Q: The target is a bacterial DUF1902 domain-containing protein: MAYTVQATWDEEAKVWVAESEDVPGLATEAESPEALLNKLRVLVPELLELNGCLPSNEKSVEVVIRYQREERATVPLAA

The starting binder is a nanobody, numbered sequentially along its chain: EVKLVESGGGLVQPGGSLRLSCAASGFTGRILLMAWYRQTPGKQRDLVADILSNGETYYGDSVKGRFTISRDNTKNTVYLQMNSLKPEDTAVYYCTAEYVQGRGSPRVAESWGQGTQVTVSS

Computed backbone of the complex, before any changes:
């Protein structure tokens, strides 16, 4: 069973903003994918437990983090 | 209401050391992460270091190897040992905590301290 977290790059704040439909109440941010994963290791179990969503008889859960970043650029055309 | 109080800031010469402390009070649940951020005027806040409830730590690239974050769980206190200080480390340092609150709809919440000034100047 996998829990999907969407991480969107906020260019102005220079952080990944994370949220999830699978982990109720998840709202956090981190400067890098490594930092985000470290946060999720403590946040996901706590949120699942407090929301009564912990899977029965499971010793671990899989978290899938999907990163999205949009960049806009103007490309000059040759005359 | 979680309240964070920073202390230990001050003026120090380049190459010197300081130790910052942040005491959390008013906590009614588990603090899942505590962190130090810093901000210079006109710039966004930068993550300096954090420590998770499982003991894992993270450091920003500019401080890795010079700063150490640690936590005293018996006092709900986090520390930042700052060695080999540089003028670039001059900033207001803020302590933060992330925790889960909300009885019927638990959600992540974040609290910030008022900040402590660190000045590195010859």

Where do they meet?

A: Mainly along the target's helical stretch from E34 to N51, plus strand residue T28 and nearby loops. All structures and binding outcomes here come from computation rather than experiment.

Q: What does L to Q at position 52, in the binder's CDR2, do?

A: The candidate scores below the start. Leucine rests against target N38 and V42, whereas with the longer, polar glutamine no reliable binding pose emerges.

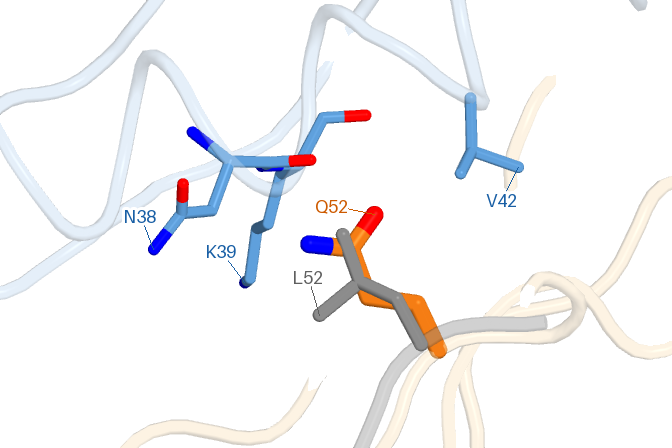
L to Q at position 52, with the old side chain gray, the new one orange, and target N38, K39 and V42 blue. In every panel, a dashed line is a polar contact in that particular model; the text goes by what most predictions agree on, which may be fewer bonds.

Q: What about E to R at position 56 with V to L at position 100?

A: The pair underperforms in silico, leaving the complex uncertain. Arginine reverses the CDR2 charge that pairs with target R41, while leucine enlarges a CDR3 contact with target E46, L47 and L50. Either could be responsible.

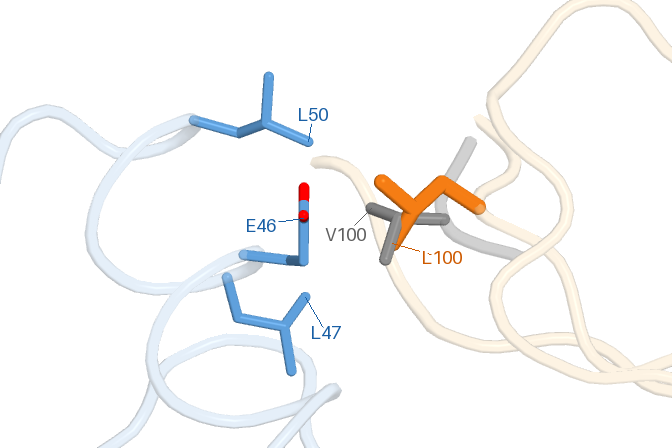
V to L at position 100, near target E46, L47 and L50.

Q: And E to L at position 56 with P to L at position 106?

A: This is expected to reduce affinity. The new contacts are unclear, but leucine cannot keep the salt bridge to target R41, and CDR3 loses a rigid proline lying against target L50 and N51.

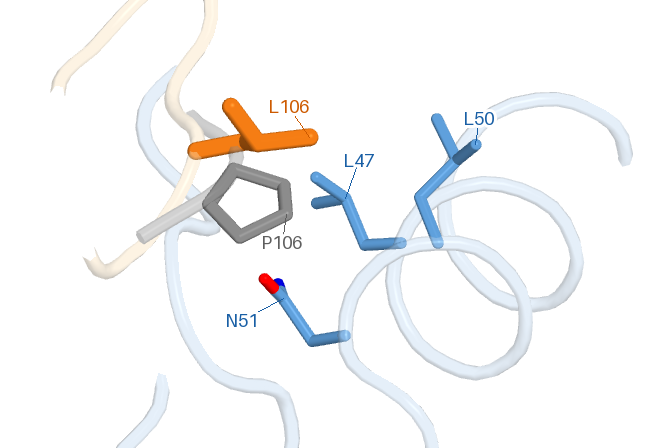
P to L at position 106, near target L47, L50 and N51.

Q: How does R to S at position 107 fare?

A: It scores below the start, without a dependable pose. This CDR3 arginine leans on target G25, and serine may be too short to replace it.

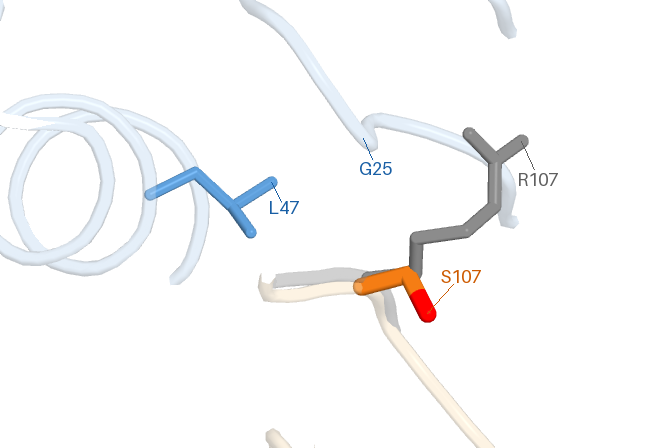
R to S at position 107, beside target G25 and L47.

Q: And R to I at position 107?

A: Isoleucine also underperforms in silico, with its placement uncertain. Branched hydrophobic bulk apparently cannot substitute for arginine's reach or charge near target G25.

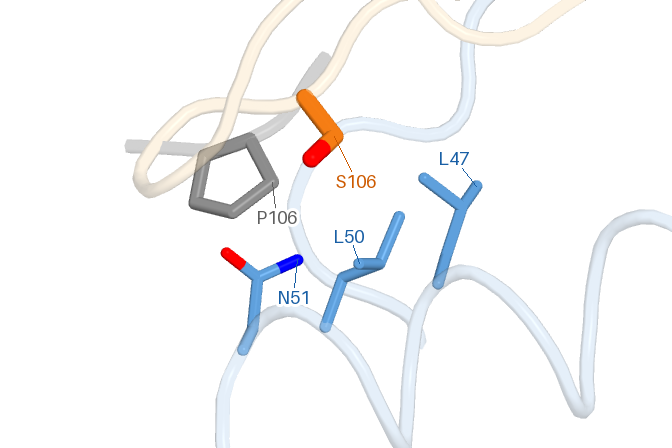
R to I at position 107, beside target G25 and L47.

Q: What of E to D at position 98 with P to S at position 106?

A: Predicted affinity falls, and no clear pose forms. In CDR3, E98 hydrogen-bonds to target T28 and salt-bridges to target K39. Aspartate may fall short of them, or serine may loosen the loop.

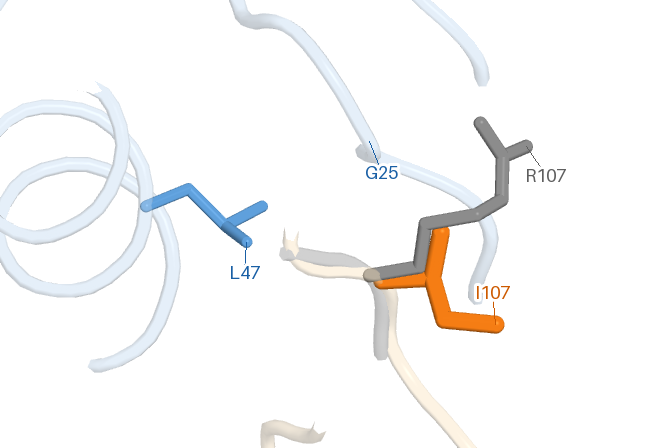
P to S at position 106, near target L47, L50 and N51.

Q: And E to K at position 98 with R to S at position 107?

A: This candidate scores below the start and cannot be placed reliably. Lysine would probably repel target K39, though the serine mutation is already unfavorable alone.

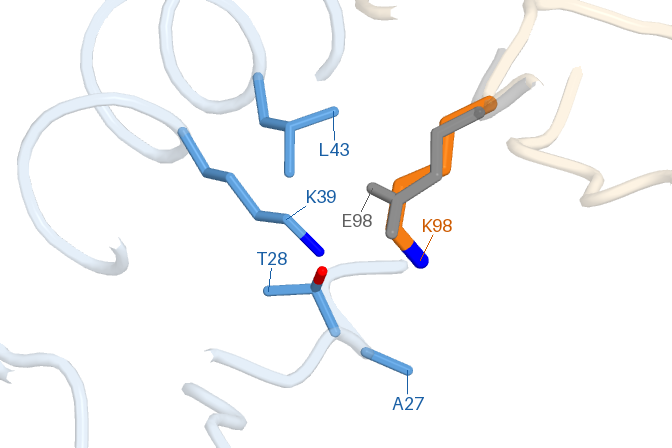
E to K at position 98, overlaid on the earlier pose near target T28 and K39.

Q: What about L to Q at position 52 with S to T at position 53?

A: Together they underperform in silico, again with no trustworthy pose. Binder S53 only grazes target V42, and threonine's extra methyl does not rescue the glutamine mutation.

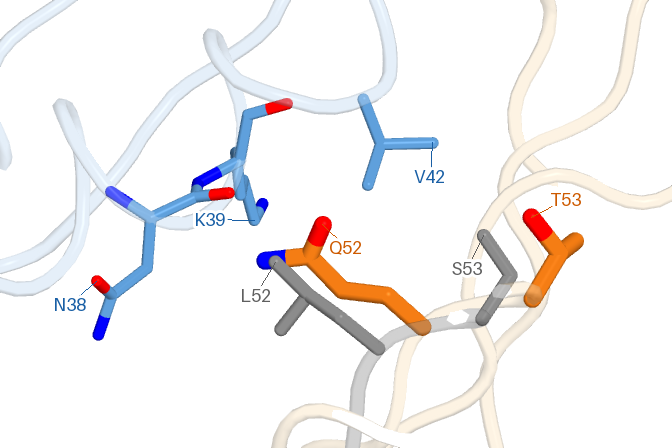
L to Q at position 52 and S to T at position 53, near target N38 and V42.

Q: And L to M at position 32 with L to N at position 52?

A: This candidate scores far above the start and becomes the working design. In CDR1, flexible methionine keeps leucine's contacts with target L43 and E46 and adds V42. Asparagine still touches target V42 and hydrogen-bonds to the backbone of target N38, a fit the longer glutamine may miss.

Nearby, binder T57 gains a backbone hydrogen bond to target N38, and binder Y58 bonds to target S32, while binder N54 leaves target V42. Neither mutation can be credited alone.

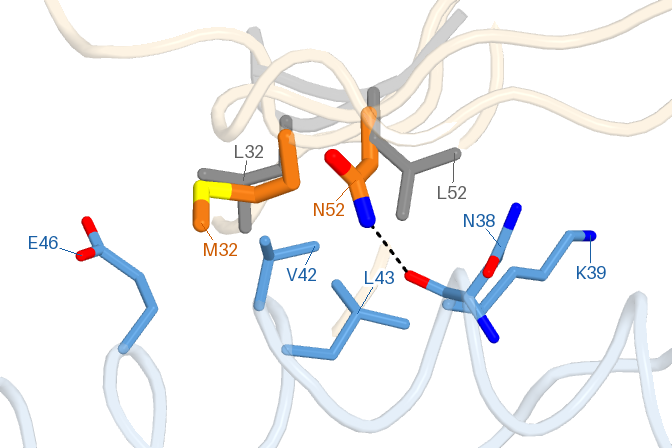
L to M at position 32 and L to N at position 52, with target N38, V42, L43 and E46.

Q: What does Y to F at position 58 do?

A: It scores level with the working design, so tyrosine stays. The CDR2 ring still covers target E34 and A35. The hydroxyl's bond to target S32 is lost, but may be dispensable or offset by rearranged bonds around target N38.

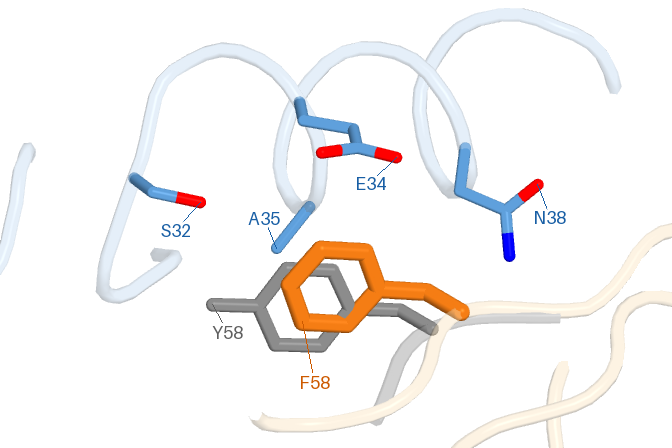
Y to F at position 58, near target S32, E34 and A35.

Q: And E to T at position 56 with T to Y at position 57?

A: These are expected to reduce affinity sharply. The salt bridge to target R41 and the backbone bond to target N38 disappear, and both new residues merely brush N38. Binder Y58 also loses its bond to target S32.

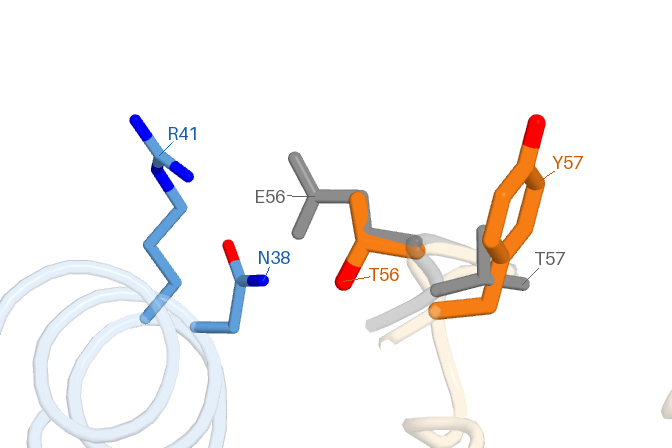
E to T at position 56 and T to Y at position 57, near target N38 and R41.

Q: How about S to I at position 53?

A: It outperforms the working design in silico and is carried forward. Isoleucine settles against target V42, which serine hardly reaches. Hydrogen bonds around target N38 also shift, but the same shift brings no net gain with F58, so hydrophobic packing is the likelier cause.

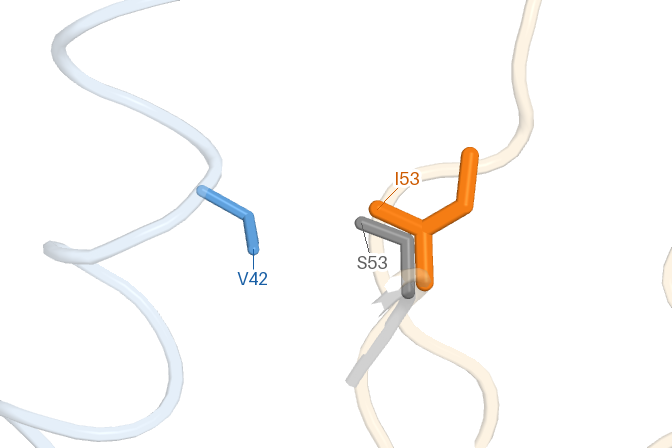
S to I at position 53, beside target V42.

Q: And T to N at position 57 with V to N at position 100?

A: The candidate scores far below the working design, with no credible pose. Binder T57 now makes little contact, so the stronger suspect is a polar amide replacing valine against target L47 and L50.

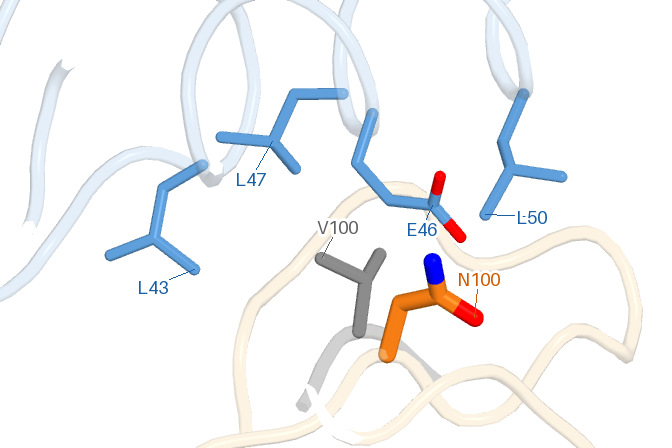
V to N at position 100, overlaid on the earlier pose near target E46, L47 and L50.

Q: What about L to D at position 33 with V to Y at position 100?

A: They underperform badly in silico, and the geometry is unresolved. In CDR1, L33 lies against target K39. Aspartate offers an opposite charge but sacrifices nonpolar surface, and tyrosine may overcrowd valine's place.

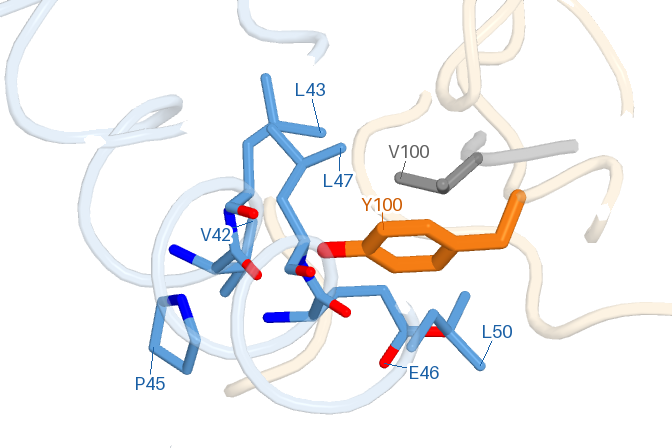
V to Y at position 100, overlaid on the earlier pose near target L43, E46, L47 and L50.

Q: And L to E at position 33 with V to M at position 108?

A: Expected affinity drops steeply, with no settled pose. Binder V108 nestles against target L26, L43 and L47 and bonds backbone to backbone with target G25. Methionine might disrupt that fit, or burying glutamate might be costly.

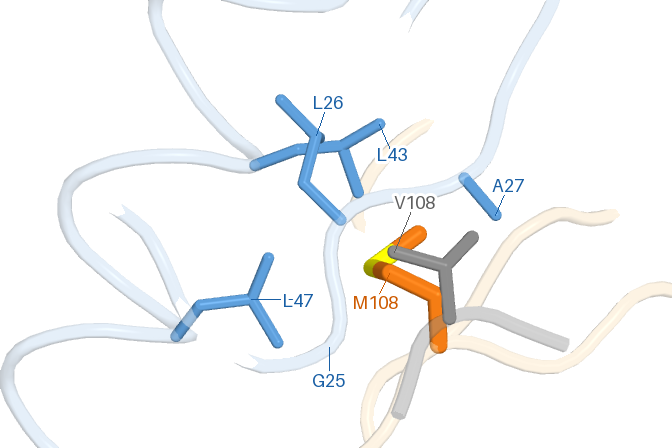
V to M at position 108, overlaid on the earlier pose near target G25, L26, L43 and L47.

Q: How does V to I at position 100 do?

A: Predicted affinity is essentially unchanged, and valine stays. Isoleucine adds target L43 to valine's contacts, but binder R30 loses a salt bridge to target E49 and binder Y58 leaves target E31, perhaps cancelling the benefit.

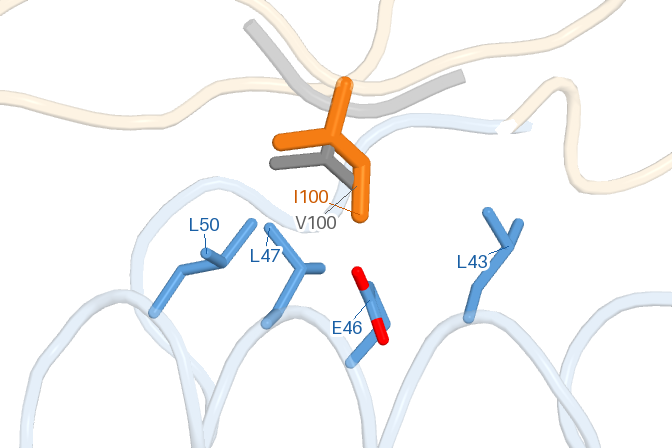
V to I at position 100, among target L43, E46, L47 and L50.

Q: And Y to N at position 58 with R to S at position 107?

A: This scores below the working design. Asparagine retains target E34 and A35 but loses E31, which binder Y37 picks up. Serine scarcely reaches target G25, and binder V108 loses target L26. Both shortened side chains may contribute.

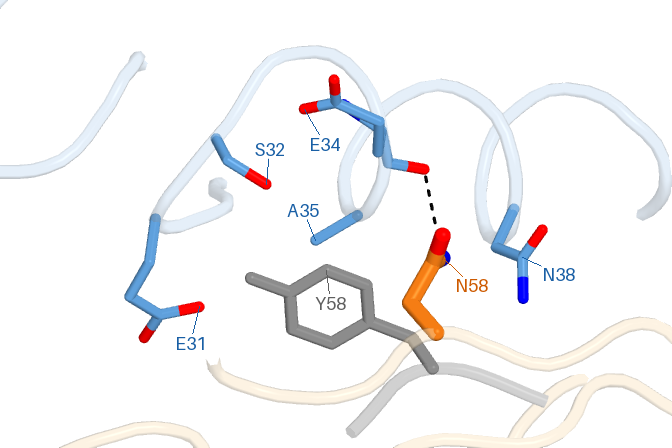
Y to N at position 58, near target E31, E34 and A35.

Q: What about L to I at position 33 with P to Y at position 106?

A: The pair is expected to enhance affinity, and both join the working design. Isoleucine keeps target K39 and also reaches hydrophobic V42 and L43. Tyrosine preserves the contacts with target L50 and N51 and adds a backbone hydrogen bond to N51. Bonds around target N38 shift back to binder T57. Either mutation, or both, could explain the gain.

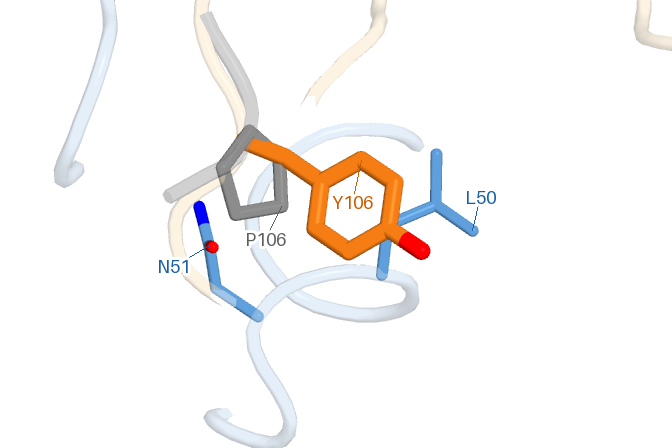
P to Y at position 106, beside target L50 and N51.

Q: And Y to W at position 58 with V to S at position 100?

A: That candidate underperforms in silico. Tryptophan keeps target E31, A35 and a hydrogen bond to S32, but loses E34. Small, polar serine only skims target E46, L47 and L50, plausibly the larger loss.

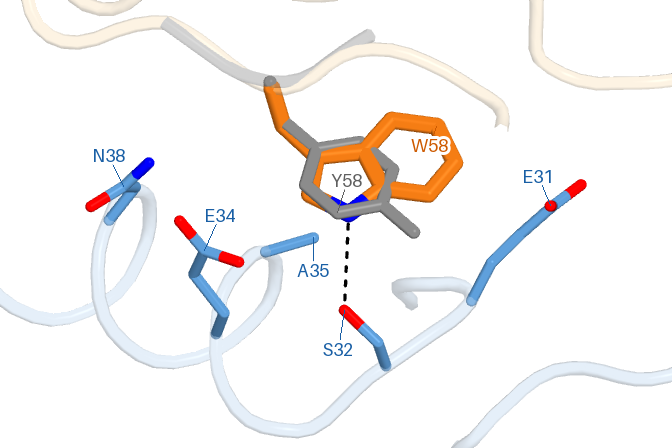
Y to W at position 58, near target E31, S32, E34 and A35.

Q: Which design comes out best overall?

A: The one carrying M32, I33, N52, I53 and Y106, which scores far above the start and has a confidently predicted interface: EVKLVESGGGLVQPGGSLRLSCAASGFTGRIMIMAWYRQTPGKQRDLVADININGETYYGDSVKGRFTISRDNTKNTVYLQMNSLKPEDTAVYYCTAEYVQGRGSYRVAESWGQGTQVTVSS

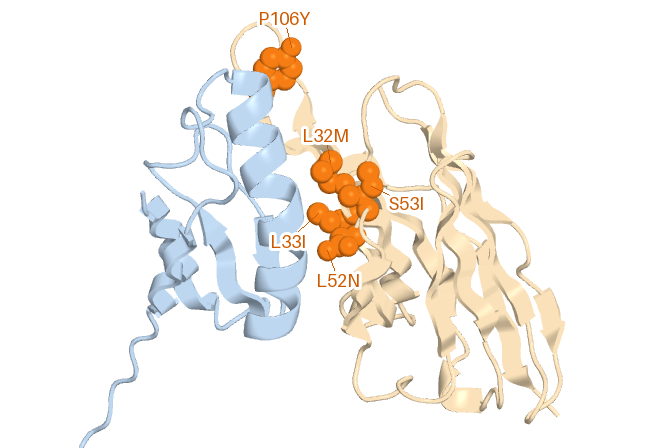
The final complex, with the target pale blue, the binder pale orange and the mutated side chains as orange spheres.

Q: What does this target want from a binder?

A: The predictions favor nonpolar side chains fitted to its helical surface: binder M32, I33 and I53 around target V42, valine or isoleucine at position 100 against target L47 and L50, and binder V108 against target L43 and L47. Aromatic rings suit binder positions 58 and 106.

Around that patch, they favor binder N52 bonding to the backbone of target N38, glutamates at positions 56 and 98 facing target R41 and K39, and binder R107 beside target G25.

They disfavor glutamine at position 52 and serine or isoleucine at 107. On evidence from paired mutations only, they also argue against replacing either glutamate, placing an acid at 33, lengthening V108, or putting a polar or aromatic residue at 100.